The target is the flagellar protein FliJ from Lawsonia intracellularis, and the starting design is a 68-residue minibinder that lies against its helices.

Target sequence: MAAFRFSLQQVLDYREQLSEQARVELAKVTAAVISEERKVKELQEAIHTQETNLRALDLNNIGERWLLENFIKGLQEDLRISLAQLQTLQNALKEAQGKVAQLAKEHKVLEKLKSKQAERHAKSERQKEQQNYDETASIRFNSKTF

Starting design: MMRYYRKRVDELPEISEELLRAFRDFARASEEVQRQRKRGDLSIEAIREANKAFAEFLRAYRRAKRKQ

Computed backbone of the complex, before any changes:
């Protein structure tokens, strides 16, 4: 009885390594997106707080208005940079998701091929075993006719 | 001549140890935000520290104006 051997096992193993690397990269990029989203939210909240403070100031408080306006400008610049970085990371996320999906699709094709080869091998072994059983049963039956 | 200078001084807040310290703290926190951004590793903690330092600076500014 011969053990089953998948002819493309080395390709299957290599593709699984690529799939694992792609899943690790996806996790890394996902974490980076979440981190940048938190910074954007923090900056937006800070801007809202200072805009509320600015609206509450008497127009004659020129010094305080100048301080608030300049701080808000700084926050707005930081927000602009963080939004641009977030866009870059979101594009990287789409690419990482696509790689994981493509490699999973390719792996599934190879797993189906392996299953077909395993089934053909098992069928061949059942046919050999049935032939041996028929020969053995014939011998046993003939010896009982006595 | 002298009235203009005196009026200008009266409109500015008094410089106090509290106000100077709060300004330096805010400047330091702001520089740390800029430094982290240039490195690409700006943290939420740095953003929050700059916001907190600004709030403290603004409070010190208000106290200095009230003492006028």
């Amino acid at each position: 009885m011969a053990a089953f051997r998948f002819s493309l096992q080395q390709v299957l193993d290599y593709r699984e390594q690529l799939s694992e690397q792609a899943r690790v990269e996806l996790a890394k990029v996902t974490a980076a997106v979440i981190s940048e989203e938190r910074k954007v939210k923090e900056l937006q909240e800070a801007i809202h707080t200072q805009e509320t403070n600015l609206r509450a100031l008497d127009l004659n408080n020129i010094g305080e208005r100048w301080l608030l306006e300049n701080f808000i400008k700084g926050l707005q610049e930081d927000l602009r940079i963080s939004l641009a970085q977030l866009q870059t990371l979101q594009n990287a996320l789409k690419e990482a998701q696509g790689k994981v999906a493509q490699l999973a699709k390719e792996h599934k094709v190879l797993e189906k091929l392996k299953s077909k080869q395993a089934e053909r091998h098992a069928k061949s072994e059942r046919q050999k075993e049935q032939q041996n059983y028929d020969e053995t049963a014939s011998i046993r039956f003939n010896s009982k006719t006595f | 001549m002298m009235r203009y200078y005196r009026k200008r001084v009266d409109e500015l807040p008094e410089i106090s140890e509290e106000l100077l310290r709060a300004f330096r703290d805010f400047a330091r926190a702001s520089e740390e935000v800029q430094r982290q951004r240039k490195r690409g590793d700006l943290s939420i903690e740095a953003i929050r520290e700059a916001n907190k330092a600004f709030a403290e600076f603004l409070r010190a500014y208000r106290r200095a104006k009230r003492k006028q």

The binder's second helix makes most of the contacts, running from the target's charged R38, K39 and E42, across its hydrophobic L67, L68 and F71, to its E64. The first helix reaches the target's F71 and the area around D78. All structures and outcomes here are computed, and none has been measured. Each step changes the working design, the best so far, which at first is the starting design.

Step 1. The binder's R37 forms a salt bridge with the target's D78, R48 forms one with its E42, and F54 rests against its Q50, L67, L68 and F71. Does a variant with R37Q, R48H and F54I retain, exceed or fall short of the working design's binding?

Result: It is predicted to fall far short. No reliable placement emerges, and the changes cannot be judged separately here.

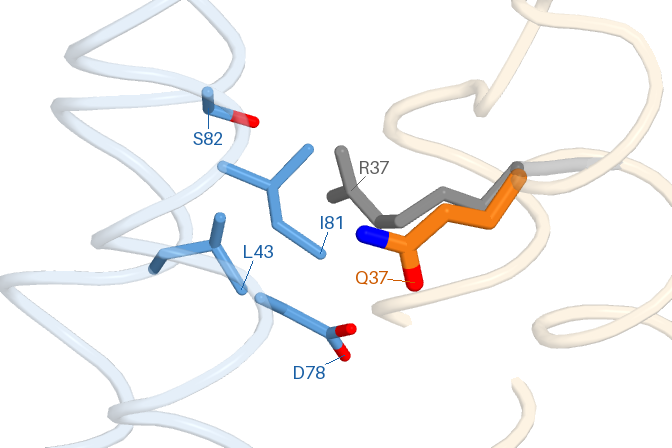
R37Q laid onto the earlier pose, with the old side chain gray, the new one orange, and target L43, D78, I81 and S82 blue. Only one of the repeated predictions is pictured each time, with dashes for its possible hydrogen bonds; the discussion ignores those that don't recur across predictions.

Step 2. Besides its salt bridge, binder R37 touches target I81 and hydrogen-bonds to S82 and the D78 backbone. With R37E, would the binder hold on more firmly?

Result: No, far less firmly in the model, which finds no dependable pose. An acid facing target D78, with nothing replacing the lost positive charge, is probably repelled.

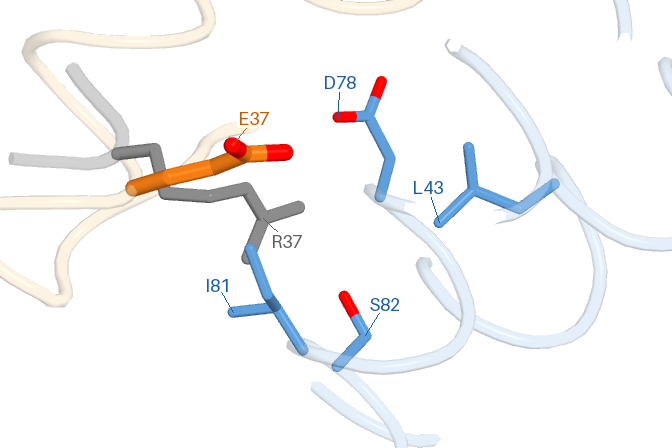
R37E with target L43, D78, I81 and S82.

Step 3. Binder I44 lies against target R38, K39 and E42, while binder F57 touches target L67 and binder R62 pairs with target E64. Is the combination I44E, F57W and R62E an improvement?

Result: No, it is a large predicted setback, with no clear docking. Placing an acid opposite target E64 may contribute.

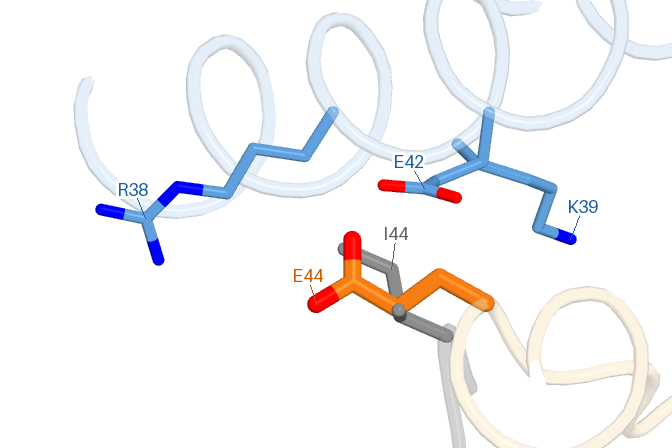
I44E with target R38, K39 and E42.

Step 4. The binder's F26 and F54 both touch target F71, and its I44 meets the charged end of the site. With F26Y, I44V and F54L, would binding get stronger?

Result: No, it is predicted to weaken. Each position keeps its partners and Y26 adds target L67, but the binder shifts, trading contacts elsewhere. The smaller side chains may fit less snugly.

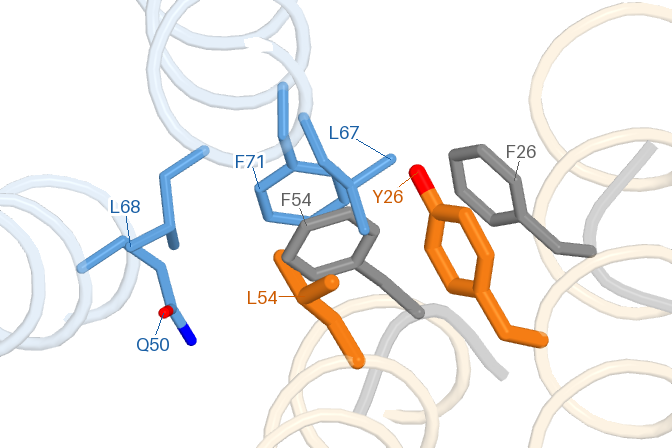
F54L and F26Y with target Q50, L67, L68 and F71.

Step 5. Binder L42, near I44, hydrogen-bonds through its backbone to target K39, and binder N51 grazes target A46, F71 and L75. Do L42I, I44Y and N51L together raise, lower or preserve binding?

Result: They roughly preserve predicted binding, so the working design stays. I42 keeps the backbone bond and reaches target D78, Y44 keeps the isoleucine's partners, and L51 settles against the residues asparagine grazed. The added contacts bring no evident gain.

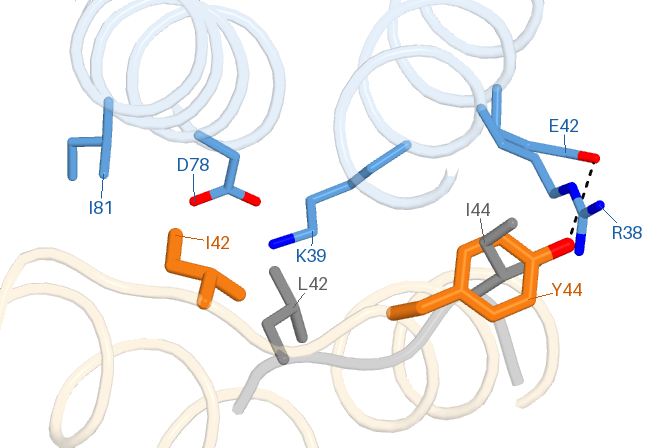
I44Y and L42I with target R38, K39, E42, D78 and I81.

Step 6. The binder's F26, R48 and L58 meet the target's F71, E42 and E64, respectively. Would F26W, R48Y and L58Y give a firmer hold?

Result: No, the predicted hold is much looser and the placement uncertain. Crowding by larger rings and loss of the R48 salt bridge are both plausible causes.

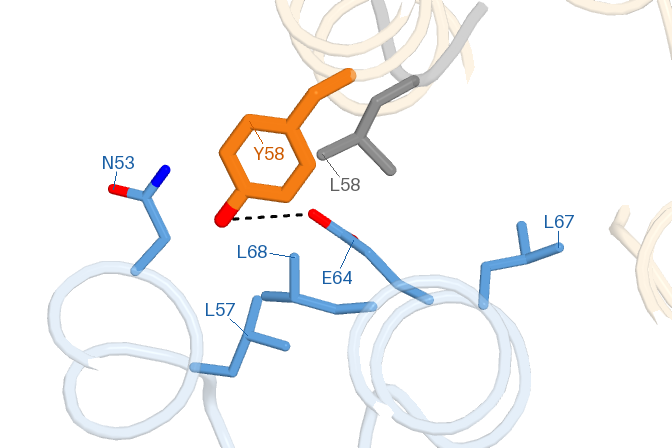
L58Y with target N53, L57, E64, L67 and L68.

Step 7. Binder A50 skims target F71, while the binder's F54 covers the hydrophobic patch and its R62 pairs with target E64. Do A50Q, F54V and R62F improve on the working design?

Result: No, predicted binding is far worse, with no settled pose. Valine probably covers too little of the patch, and phenylalanine cannot form a salt bridge.

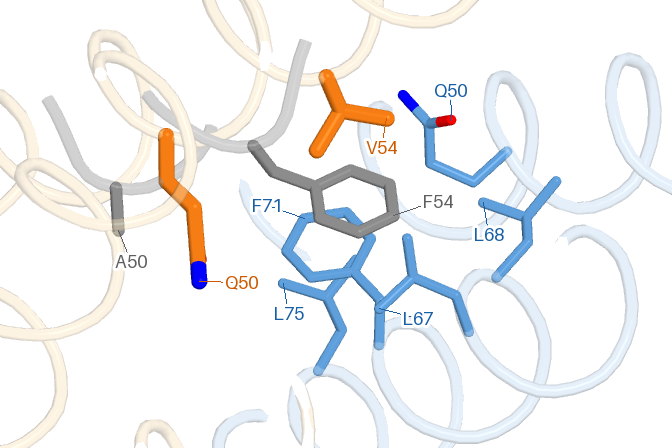
F54V and A50Q with target Q50, L67, L68, F71 and L75.

Step 8. Binder F57 leans on target L67. If the binder carried F57Y, would binding strengthen?

Result: No, it is expected to weaken. Y57 hydrogen-bonds to target E64, but the binder moves, and both Y57 and F54 lose target L67. The polar bond apparently does not repay the lost hydrophobic packing.

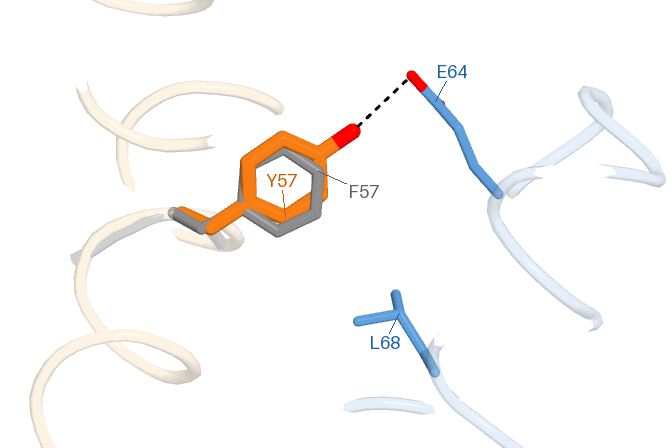
F57Y with target E64 and L68, the old binder laid onto the new pose.

Step 9. Binder F54 spans target Q50, L67, L68 and F71. Does F54I alone retain, exceed or fall short of the working design's binding?

Result: It falls far short in the prediction, leaving no trustworthy pose. Isoleucine is also hydrophobic, so the patch seems to need the ring's shape and reach.

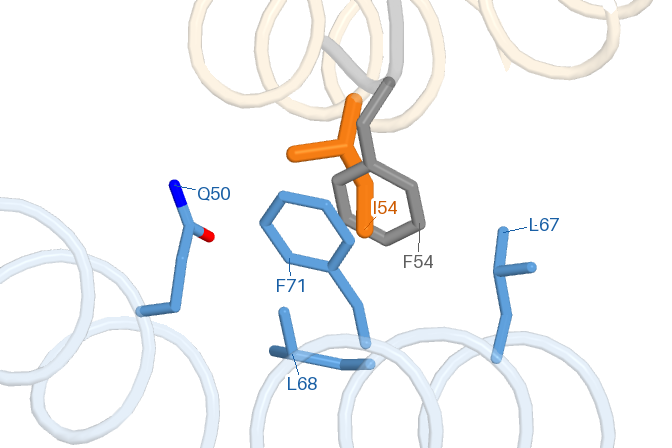
F54I with target Q50, L67, L68 and F71.

Step 10. Binder R37 engages target D78, I81 and S82. With R37Q alone, would the binder hold on more firmly?

Result: No, less firmly, as modelled. Q37 keeps target I81 and the D78 backbone bond but loses the salt bridge and the S82 bond. Those losses seem to outweigh new contacts from binder Y4 to target N70, K73 and G74.

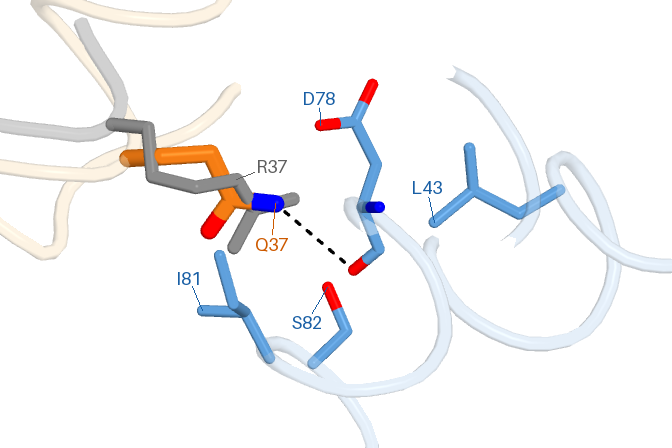
R37Q with target L43, D78, I81 and S82.

Step 11. The binder's R37 and R62 pair with target D78 and E64, on either side of binder F54. Is a variant with R37F, F54W and R62L an improvement?

Result: No, it is a large computed loss, without a convincing pose. Removing both salt bridges probably hurts, though the bulkier W54 may too.

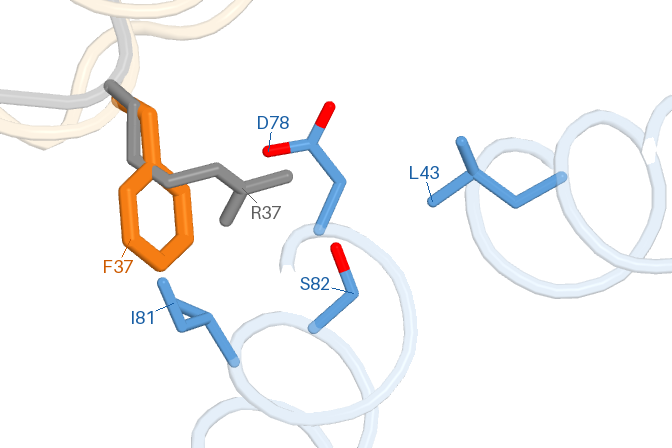
R37F laid onto the earlier pose, with target L43, D78, I81 and S82.

Step 12. Binder I44 nestles among target R38, K39 and E42. Would I44N strengthen binding?

Result: No, predicted binding weakens sharply and the docking becomes unclear. These charged target residues have nonpolar stems, which likely suit a hydrophobic partner better than a short, polar asparagine.

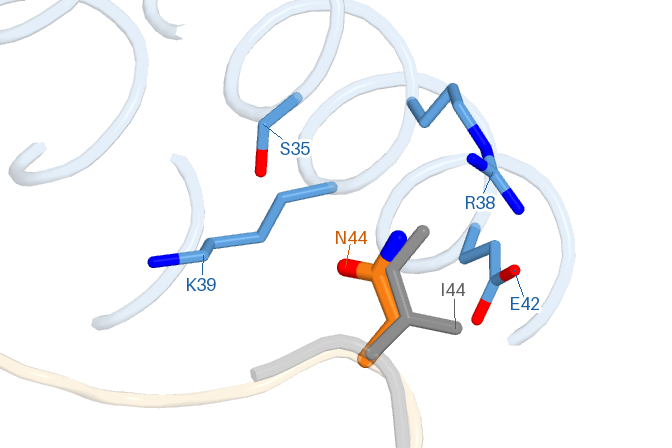
I44N with target S35, R38, K39 and E42.

Step 13. Binder S43 brushes target K39, while the binder's R37 and F54 meet target D78 and the hydrophobic patch. Do R37Q, S43R and F54Y raise, lower or preserve binding?

Result: They greatly lower predicted binding, and no pose is reliable. R37Q alone cost less, suggesting further harm from a positive charge near target K39, a hydroxyl in the patch, or both.

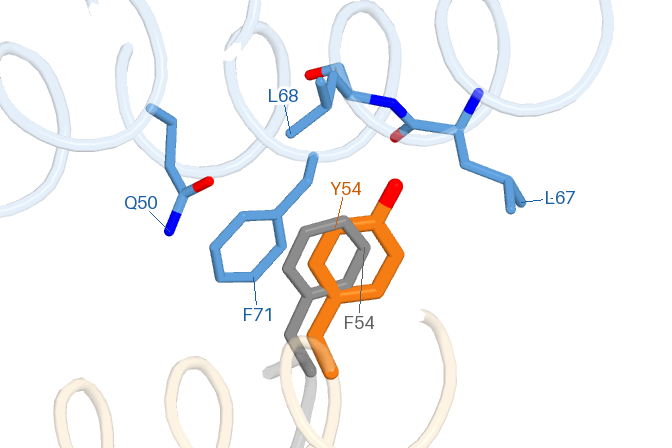
F54Y laid onto the earlier pose, with target Q50, L67, L68 and F71.

Step 14. The binder's L42, I44 and I47 all contact target K39, and I47 also reaches target L43. Would L42G, I44L and I47T tighten the hold?

Result: No, the modelled hold is far looser, with the placement unresolved. A floppier loop or a smaller, more polar residue at 47 could be responsible.

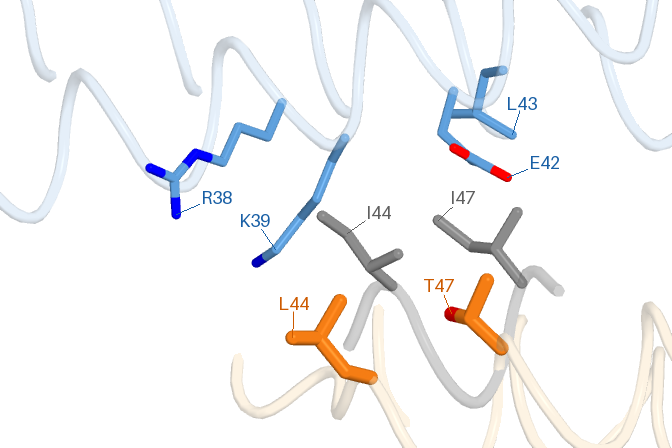
I47T and I44L laid onto the earlier pose, with target R38, K39, E42 and L43.

Step 15. The binder's M2 and S30 make no lasting target contact, whereas its R37 pairs with target D78. Do M2F, S30E and R37Q improve binding?

Result: No, they bring a large predicted setback and an uncertain pose. The contacts do not explain why this is worse than R37Q alone.

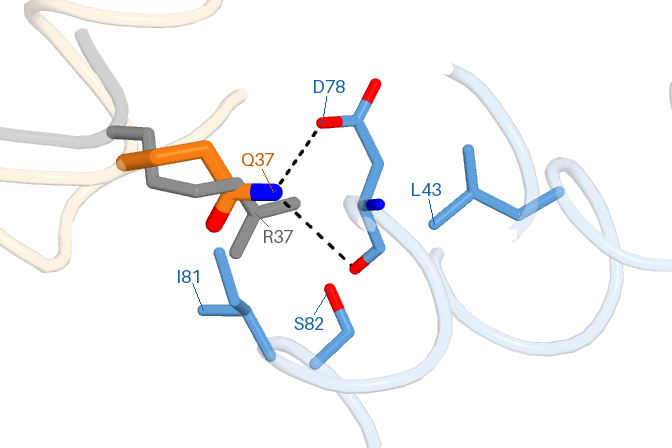
R37Q with target L43, D78, I81 and S82.

Step 16. Binder E56, in the second helix, has no consistent target partner. If the binder carried E56G, would binding get stronger?

Result: Yes, it is predicted to strengthen, and E56G joins the working design. G56 has no consistent partner either, so contacts do not explain the gain, and glycine usually destabilizes helices.

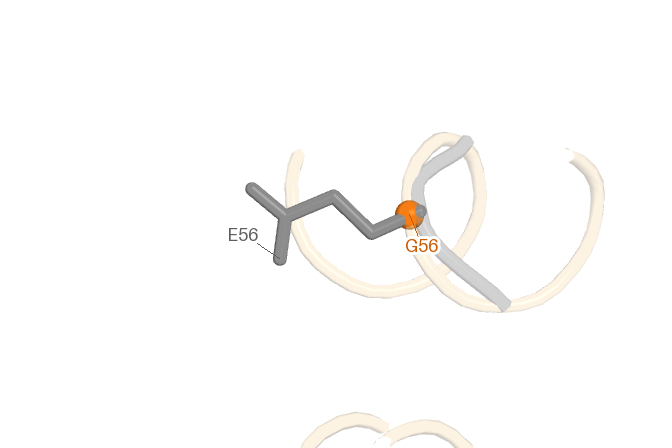
E56G, with no target residue near enough to draw.

Step 17. Binder Y61 lies over target G63, E64 and L67. Does Y61W retain, exceed or fall short of the new working design's binding?

Result: It retains about the same predicted binding and is not adopted at this step. W61 covers target G63 and L67 but loses E64, suggesting either ring can serve.

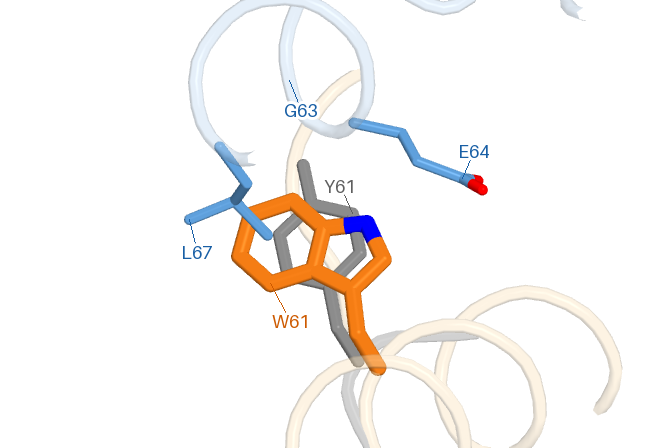
Y61W with target G63, E64 and L67.

Step 18. The binder's F26 and F54 share target F71, and its L42 backbone bonds to target K39. With F26E, L42Y and F54W, would it hold on more firmly?

Result: No, far less firmly by prediction, and the binder shifts. Y42 adds packing against target K39 and W54 hydrogen-bonds to target Q50, but E26 hardly reaches F71. Losing that aromatic contact may be part of the cost.

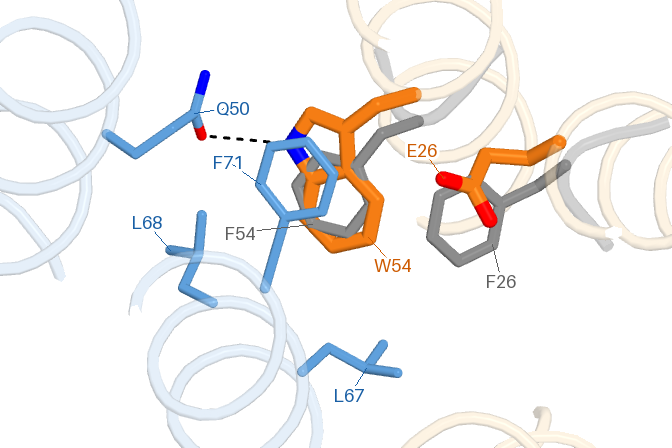
F54W and F26E with target Q50, L67, L68 and F71.

Step 19. Binder R37 pairs with target D78 and touches I81, binder A50 skims target F71, and binder Y61 covers target G63, E64 and L67. Is the combination R37E, A50K and Y61W an improvement?

Result: Yes, a large predicted improvement, and all three changes are kept. K50 lies against target F71 and forms a salt bridge with D78. E37 touches target I81 and D78 despite the like charge, and W61 covers target G63 and L67. Since R37E alone hurt the starting design and Y61W alone was neutral, K50 plausibly takes over the charge pairing, though A50K is never tested alone.

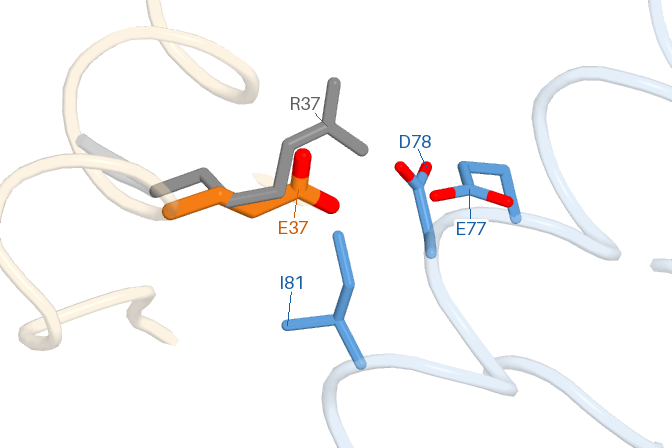
R37E with target E77, D78 and I81.

The best design overall carries R37E, A50K, E56G and Y61W. Its interface is confidently modelled, and its predicted binding is far better than the starting design's.

Final design: MMRYYRKRVDELPEISEELLRAFRDFARASEEVQRQEKRGDLSIEAIREKNKAFAGFLRAWRRAKRKQ

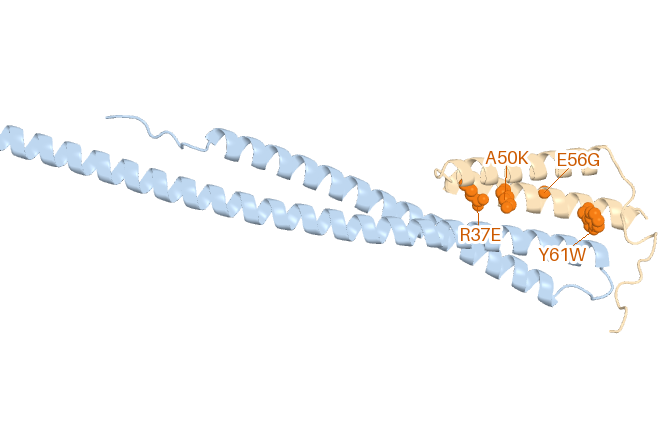
The final complex, with the target pale blue, the binder pale orange and the changed side chains as orange spheres.

For this target, the predictions favor a hydrophobic center flanked by charge pairs. The binder's F26, F54 and F57 cover the target's L67, L68 and F71. Isoleucine at 54 and tyrosine at 57 each hurt alone, and every variant replacing F26 or F54 fares worse, though mostly alongside other changes. Binder position 61 accepts tyrosine or tryptophan, and position 44 favors nonpolar bulk over asparagine, with I47 packing nearby.

The predictions also favor a positive partner for target D78, from binder R37 or, in the best design, K50. The binder's R48 and R62 pair with target E42 and E64, though neither is tested alone, and G56 is favored for reasons the contacts leave open. The predictions argue against shrinking or adding polarity to the aromatic center, and against placing an acid beside target D78 without a compensating positive charge.